Student: The target is a protein from Neoheterodontei containing a cytosolic fatty-acid binding domain, and the binder is a 76-residue minibinder.

Target sequence, possibly one domain of the protein: MSLEGFDESLAGKWLLVKNEGFDEYLAAMGVGYIKRKLALSFNTTMEMIKINDNQVRIITKSAKNMDTTITIDNEVDEVDPFDNKIRVKVTWDSTLKKMRTESFPAEGSNAKHSVVERYILPDGQLLMEVTLPNDNLVCKRYFQRQDS

Starting design: HILTLKEIRARAEKLFADFEREVPKVSAADLPAFSEYFRQRAIGILDDLAKHDPDDPTAQQILQILIDLVKKIQAQ

Backbone model:
């Protein structure tokens, strides 16, 4: 599937303005108390760029910076922000304008099964909803579009 | 070698004081690199702090120094 409608919805620069359950998410991922408290103090920005019909570059700046180019509909090996090996697949729903990232632990990895969905809310904010299915845990992160 | 909380506190206090002394002297063009240097130094101190008991009152004080520093860096 192609990235139809991505530029009109998710593309651009985004500033994190609200978290729900993020401390609990970090704890579930094995991050200790001291690191969690400092991590929560960092501003977070996310920039998403359509490179071509099948590729998105995602640049996250926070306590740990990430810059990743993703090919949709392609299952690949990656390393998550916690240095665990994962297999990941990103899909784009052009009807719902929703990007879905599903990750499974790579063989022998301590990573968790996770699902991240990104889509625009009625008020124009971007919701990044992180689910850990095996931990019965949902984390919601809300971003406001930044003016260039 | 694991640093003591006293040593970690001294490093955090020095980093904070260095930031406050130097940031007024930094041009707009140099500010991003200046801020990144202090950000990385704060993260390094955090890694040492994380090896200690999080309930220790001194560890909590050091954590607050680092939090305040990060907020000041980001307010630039």
């Amino acid at each position: 599937m192609s990235l139809e409608g991505f530029d009109e919805s998710l593309a651009g620069k985004w500033l994190l303005v609200k978290n729900e359950g993020f401390d609990e998410y970090l704890a579930a991922m094995g991050v200790g108390y001291i690191k969690r408290k400092l991590a929560l103090s960092f501003n977070t920005t996310m920039e998403m760029i359509k490179i071509n019909d099948n590729q998105v570059r995602i640049i996250t700046k926070s306590a740990k910076n990430m810059d990743t180019t993703i090919t949709i509909d392609n299952e690949v090996d990656e390393v998550d922000p916690f240095d665990n090996k994962i297999r990941v697949k990103v899909t784009w729903d052009s009807t719902l304008k929703k990007m879905r990232t599903e990750s499974f632990p790579a063989e022998g990895s301590n990573a968790k099964h996770s699902v991240v969905e990104r889509y625009i809310l009625p008020d124009g904010q971007l919701l990044m909803e992180v689910t850990l299915p095996n931990d019965n845990l949902v984390c919601k992160r809300y971003f406001q579009r930044q003016d260039s | 070698h694991i640093l003591t909380l006293k040593e970690i506190r001294a490093r955090a206090e020095k980093l904070f004081a260095d930031f406050e002394r130097e940031v007024p002297k930094v041009s707009a063009a140099d500010l991003p690199a200046f801020s990144e240097y202090f950000r990385q130094r704060a993260i390094g101190i955090l890694d040492d702090l994380a090896k200690h008991d999080p309930d220790d009152p001194t560890a909590q004080q050091i954590l607050q120094i680092l939090i305040d520093l990060v907020k000041k860096i980001q307010a630039q």

How does the binder sit?

Tutor: Its second and third helices lie against a helical stretch of the target, including Y33, I34, K35, K37, L38 and S41, and reach loop residues such as the target's F42 and N43. The contacts are mostly nonpolar, with some hydrogen bonds and a salt bridge. All the structures and binding changes we discuss are computed, and none is confirmed by measurement.

Student: The first candidate makes two edits to the binder, A42->T in helix 2 and Q61->E in helix 3. Neither original residue has a steady target contact. What happens?

Tutor: Predicted affinity rises, and this becomes the current lead. The binder's T42 grazes the target's L38, which the binder's V70 now also meets, while E61 stays out of contact. A snugger fit around L38 may be responsible, but the two edits' effects cannot be separated.

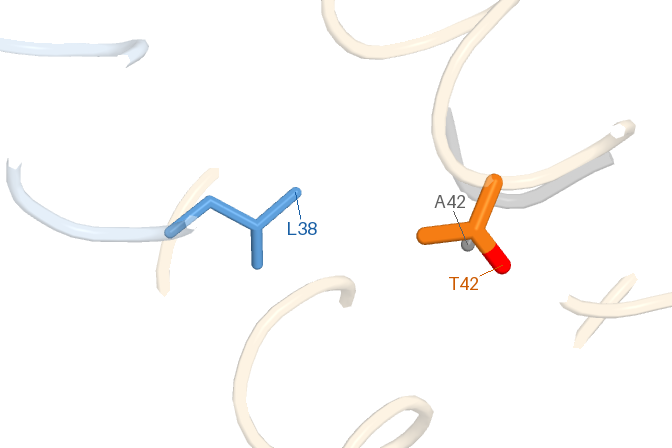
The binder's A42->T beside the target's L38, with the old side chain in gray, the new one in orange and target residues in blue. Here and below, any dashes link polar atoms that lie close in one sampled model; a bond that most other predictions lack is treated as absent in the text.

Student: What about I8->T, in helix 1? That isoleucine has no lasting contact with the target.

Tutor: Predicted affinity is about the same, so the current lead stays. Threonine makes no contact either, which probably explains the indifference.

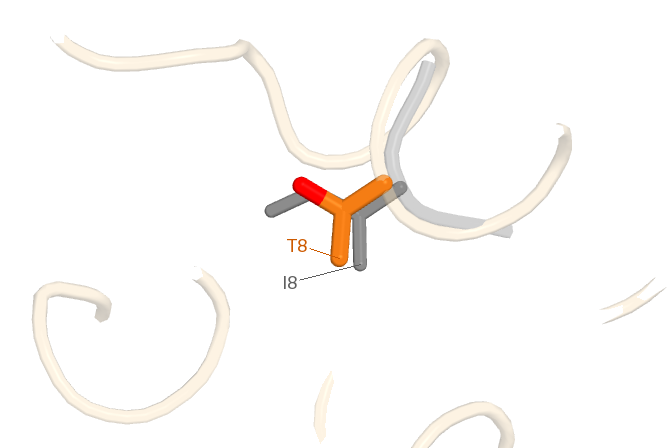
The binder's I8->T, with no target residue near enough to draw.

Student: And D48->E, in helix 2, where the aspartate doesn't engage the target?

Tutor: It is expected to make little difference and isn't kept. Glutamate carries the same charge on a longer side chain and still finds no partner.

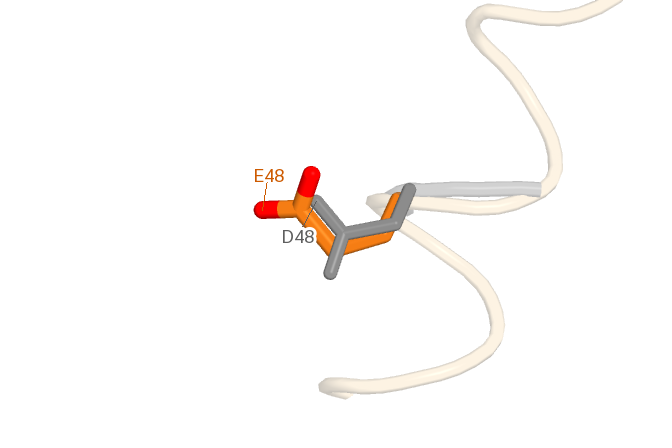
The binder's D48->E, with no target residue close enough to show.

Student: The binder's loop residue P54 rests against the target's Y33 and I34. How does P54->V fare?

Tutor: That candidate is a poorer predicted binder and is dropped. Valine keeps the contact with Y33 but loses I34. Both residues are nonpolar, so shape is the likelier issue: proline's ring may span the pair in a way that branched valine does not.

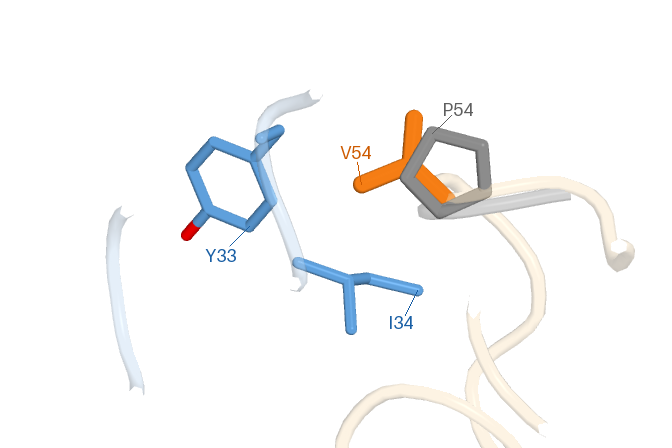
The binder's P54->V with the target's Y33 and I34.

Student: In helix 2, the binder's I43 lies against the target's F42. What does I43->E do?

Tutor: Predicted affinity falls sharply, so isoleucine stays. Glutamate holds no steady contact. The binder's A50 also loses the target's K35, and its Q74 loses a hydrogen bond to the backbone of the target's S41. A charged group is presumably a poor replacement for hydrocarbon beside that aromatic ring.

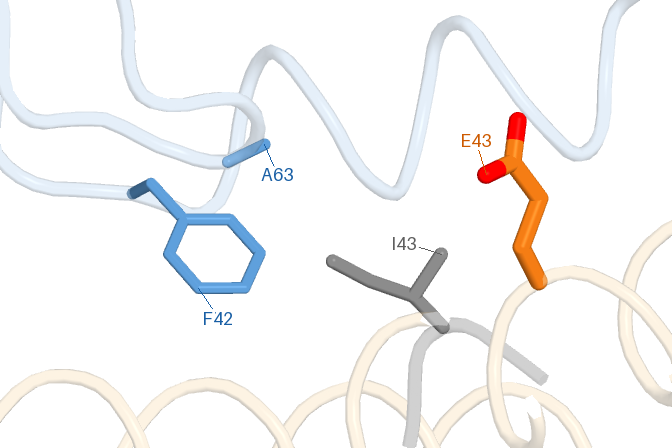
The binder's I43->E with the target's F42 and A63.

Student: Next is I67->F, in helix 3. In the current lead, this isoleucine touches the target's L38.

Tutor: The edit is expected to hurt badly and is discarded. The candidate has no reliably modelled placement on the target, so I can't describe new contacts. A rigid ring may simply be too bulky here.

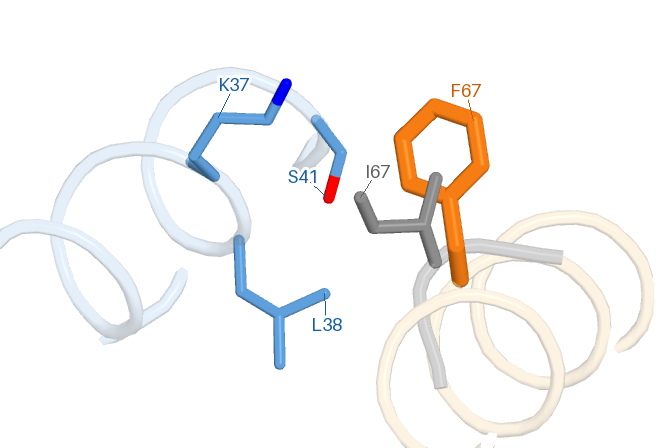
The binder's I67->F with the target's K37, L38 and S41.

Student: One turn along, the binder's V70 nestles against the target's L38, S41 and F42. What about V70->L?

Tutor: This is a far poorer predicted binder, and valine remains. How it would sit is uncertain. Leucine adds just one carbon and branches farther out, but in a close-fitting spot that could be enough to push the surfaces apart.

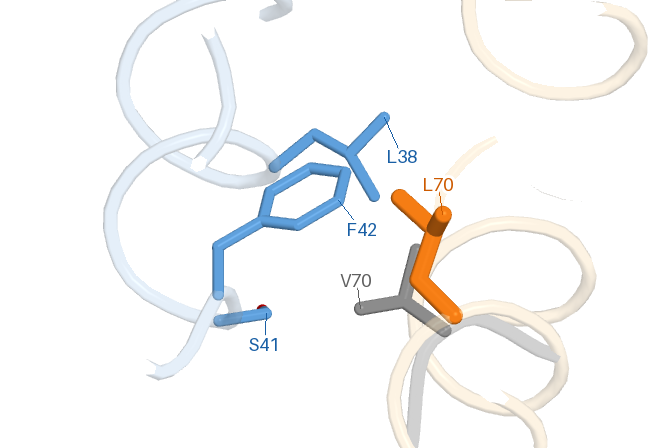
The binder's V70->L, laid onto the earlier design's pose, with the target's L38, S41 and F42.

Student: The binder's D47, in helix 2, forms a salt bridge with the target's K35. What follows from D47->N?

Tutor: Predicted affinity hardly moves, and the current lead is unchanged. Neutral asparagine only brushes K35. The salt bridge seems to contribute little, perhaps because water competes well for both charges.

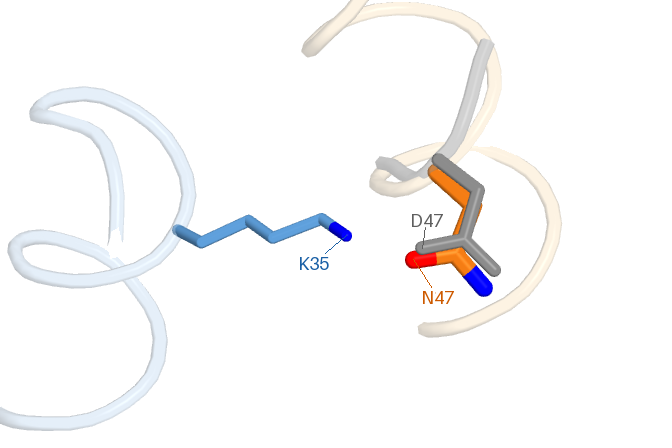
The binder's D47->N with the target's K35.

Student: How about L49->Y, also in helix 2? The leucine leans on the target's I34.

Tutor: Predicted affinity drops steeply, so it isn't carried forward. Tyrosine still meets I34, but the binder's L46 loses that residue, and the binder's D47 and A50 both lose the target's K35. The larger ring probably preserves its own contact while displacing its neighbours.

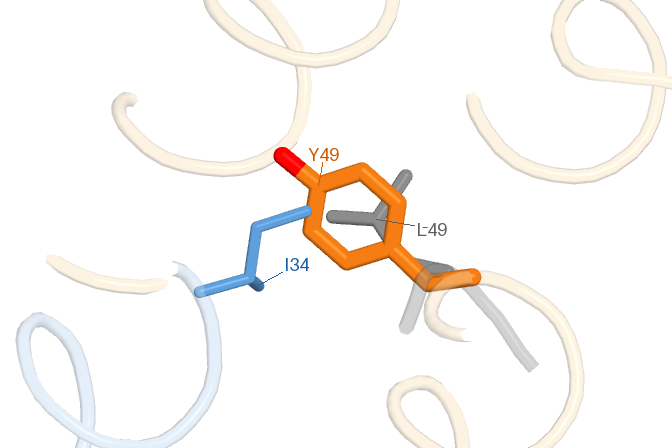
The binder's L49->Y with the target's I34.

Student: Back in the binder's loop, where proline touches the target's Y33 and I34, what does P54->H give?

Tutor: An about equal predicted binder, so proline stays. Histidine reaches both residues, and the binder's A50 gains contact with I34. Taken with the valine result, this suggests that covering both Y33 and I34 matters more than having proline itself.

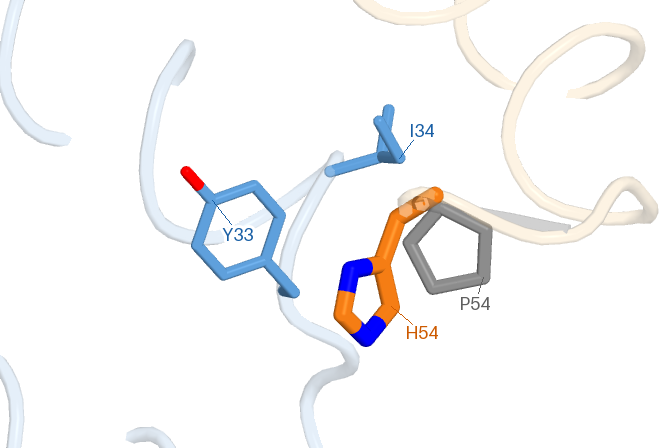
The binder's P54->H with the target's Y33 and I34.

Student: This candidate combines R39->E in helix 2 with L66->A in helix 3. The arginine lies against the target's F42 and hydrogen-bonds to the backbone of its S62 and A63, while the leucine just grazes its L38.

Tutor: Together they are expected to hurt a great deal, and neither is kept. E39 retains F42 without the hydrogen bonds, and A66 makes no steady contact. Elsewhere, the binder's L46 loses the target's K35, I67 loses the target's L38, and Q74 loses its bond to the target's S41. The new negative charge, the lost leucine bulk or both could be to blame.

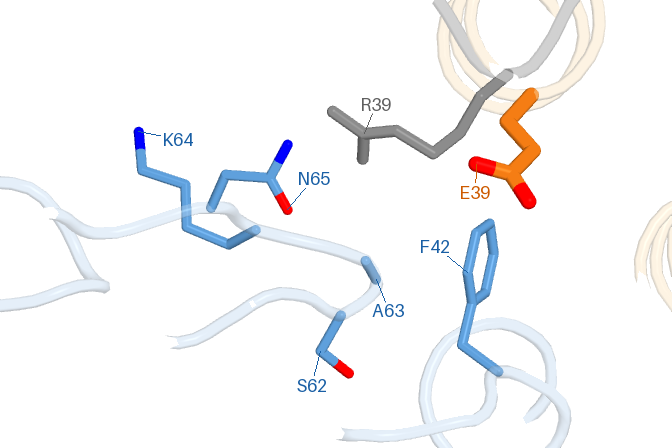
The binder's R39->E with the target's F42 and its loop from S62 to N65.

Student: In helix 3, the binder's Q74 touches the target's F42 and N43 and hydrogen-bonds to the backbone of S41 and N43. What happens with Q74->Y?

Tutor: Predicted affinity falls, and glutamine stays. Tyrosine keeps the contacts with F42 and N43, including the bond to N43, but loses the bond to S41. The binder's V70 also parts from the target's L38. Glutamine's amide can both donate and accept hydrogen bonds from a flexible arm, which likely suits this backbone better than a bulky ring with one hydroxyl.

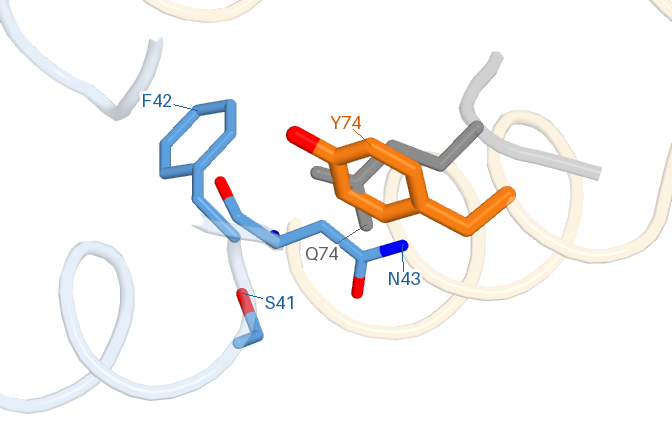
The binder's Q74->Y with the target's S41, F42 and N43.

Student: Returning to the binder's I43 and its contact with the target's F42, what about I43->F?

Tutor: It is expected to hurt, so it is set aside. The new ring meets the target's L38 and A63 instead of F42. The binder's R39 loses F42 too, and its Q74 loses the bond to the target's S41. Being nonpolar apparently isn't enough if the side chain leaves F42 less covered.

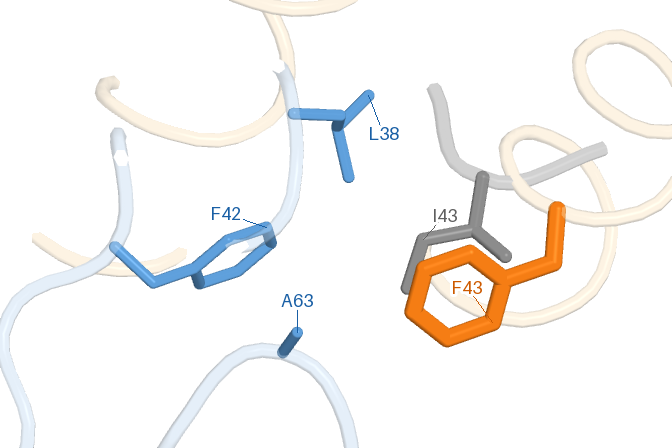
The binder's I43->F with the target's L38, F42 and A63.

Student: Now I43->Y comes with I67->Q. The binder's two isoleucines touch the target's F42 and L38, respectively.

Tutor: Predicted affinity is roughly level, so the current lead stands. Y43 keeps F42 and hydrogen-bonds to the backbone of the target's A63. Q67 lies against the target's S41 and hydrogen-bonds to it and to the backbone of the target's K37, while the binder's Q74 loses its bond to S41. Gains and losses may cancel, though neither edit can be judged alone. In this pairing, at least, position 43 accepts a ring and position 67 a polar side chain.

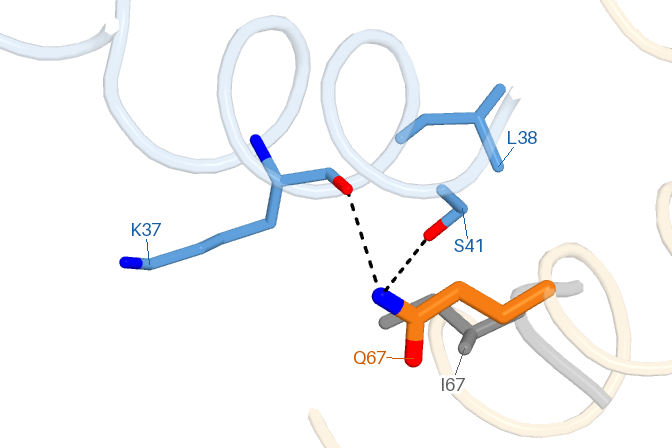
The binder's I67->Q with the target's K37, L38 and S41.

Student: What about R39->L alone? Again, that arginine touches the target's F42 and bonds to the backbone of its S62 and A63.

Tutor: This is a better predicted binder and becomes the current lead. Leucine keeps F42 and gives up the hydrogen bonds, while the binder's E36 gains one to the target's N65. Nonpolar contact with F42 seems to be what this position needs, without the cost of partly burying a charge. It also suggests that losing arginine's bonds does not by itself explain the earlier R39->E and L66->A result.

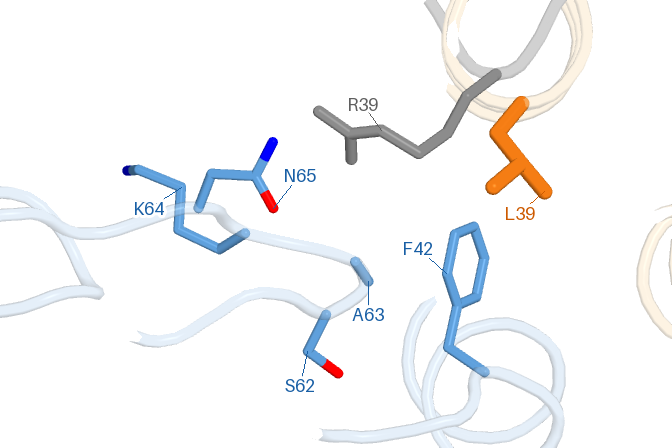
The binder's R39->L with the target's F42 and residues S62 to N65.

Student: The binder's Q74 still touches the target's F42 and N43 and bonds to the backbone of S41 and N43. How does Q74->S do?

Tutor: Predicted affinity falls a long way, and the edit is dropped. No dependable binding arrangement emerges. Serine is polar but probably too short to reach that backbone, which, alongside the tyrosine result, points to a need for glutamine's particular reach and shape.

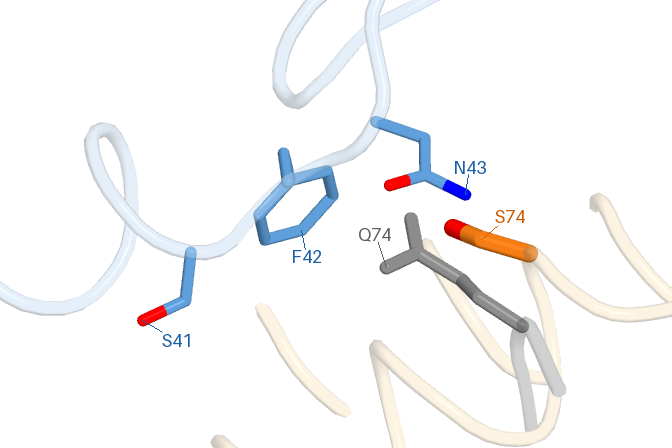
The binder's Q74->S with the target's S41, F42 and N43.

Student: And L63->F in helix 3, where the binder's leucine sits against the target's I34 and K37?

Tutor: That is expected to hurt severely, so leucine stays. The modelled complex is too uncertain to read contacts from. As with phenylalanine at the binder's position 67, crowding is a plausible cause.

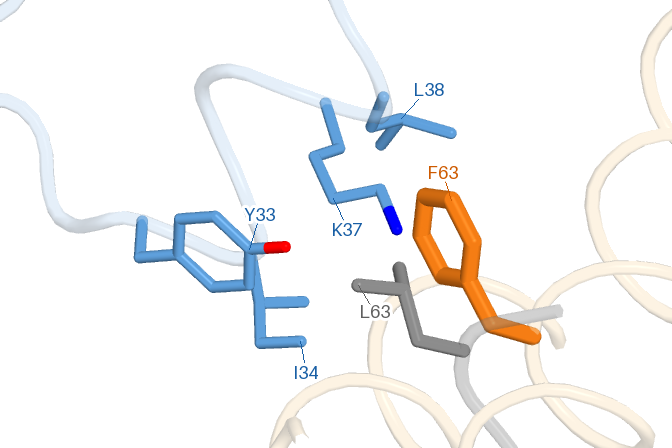
The binder's L63->F with the target's Y33, I34, K37 and L38.

Student: In helix 2, the binder's L46 contacts the target's I34, K35 and L38. What comes of L46->A?

Tutor: The edit is expected to help, and this candidate becomes the current lead. Alanine only skims those residues, but the binder's T42 now rests fully against L38, and its A50 gains I34. Leucine may have acted as a spacer, with the smaller side chain letting the helix settle closer.

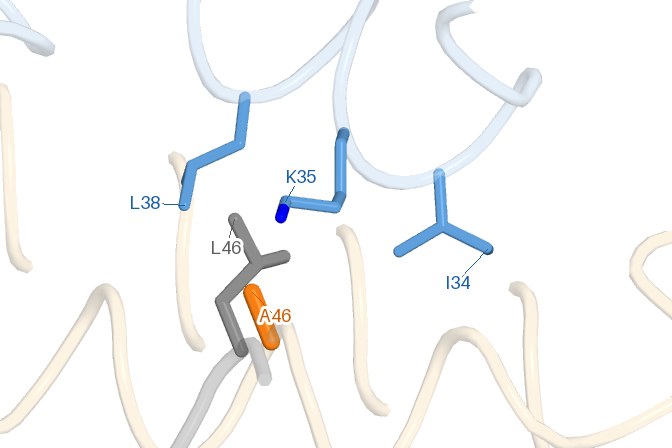
The binder's L46->A with the target's I34, K35 and L38.

Student: Which design is best overall?

Tutor: That last one, carrying A42->T, Q61->E, R39->L and L46->A. It is a far better predicted binder than the starting design, and its interface is modelled with confidence.

Final design: HILTLKEIRARAEKLFADFEREVPKVSAADLPAFSEYFLQRTIGIADDLAKHDPDDPTAQEILQILIDLVKKIQAQ

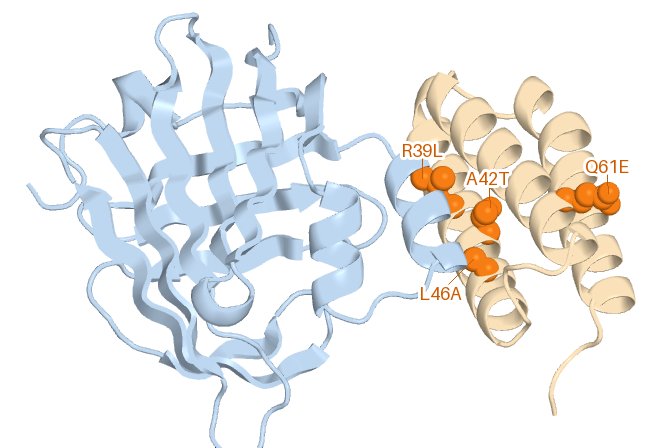
The whole final complex, with the target in pale blue, the binder in pale orange and side chains that differ from the start as orange spheres.

Student: So what does this target want from a binder?

Tutor: The predictions favor a close, mostly nonpolar fit around the target's I34, L38 and F42. On the binder, that means L39 and I43 against F42; T42, I67 and V70 around L38; and L49, A50 and L63 against I34. Small alanine is preferred to leucine at the binder's position 46, and proline or histidine at 54 covers the target's Y33 and I34. Among polar contacts, the best supported is the binder's Q74 bonding to the backbone of the target's S41 and N43. The binder's E36 adds a bond to the target's N65, while the salt bridge from its D47 looks dispensable.

The predictions argue against glutamate at the binder's position 43, valine at 54, and tyrosine or serine at 74. They also disfavor added bulk where the fit seems close: tyrosine at 49, leucine at 70, and phenylalanine at 43, 63 or 67.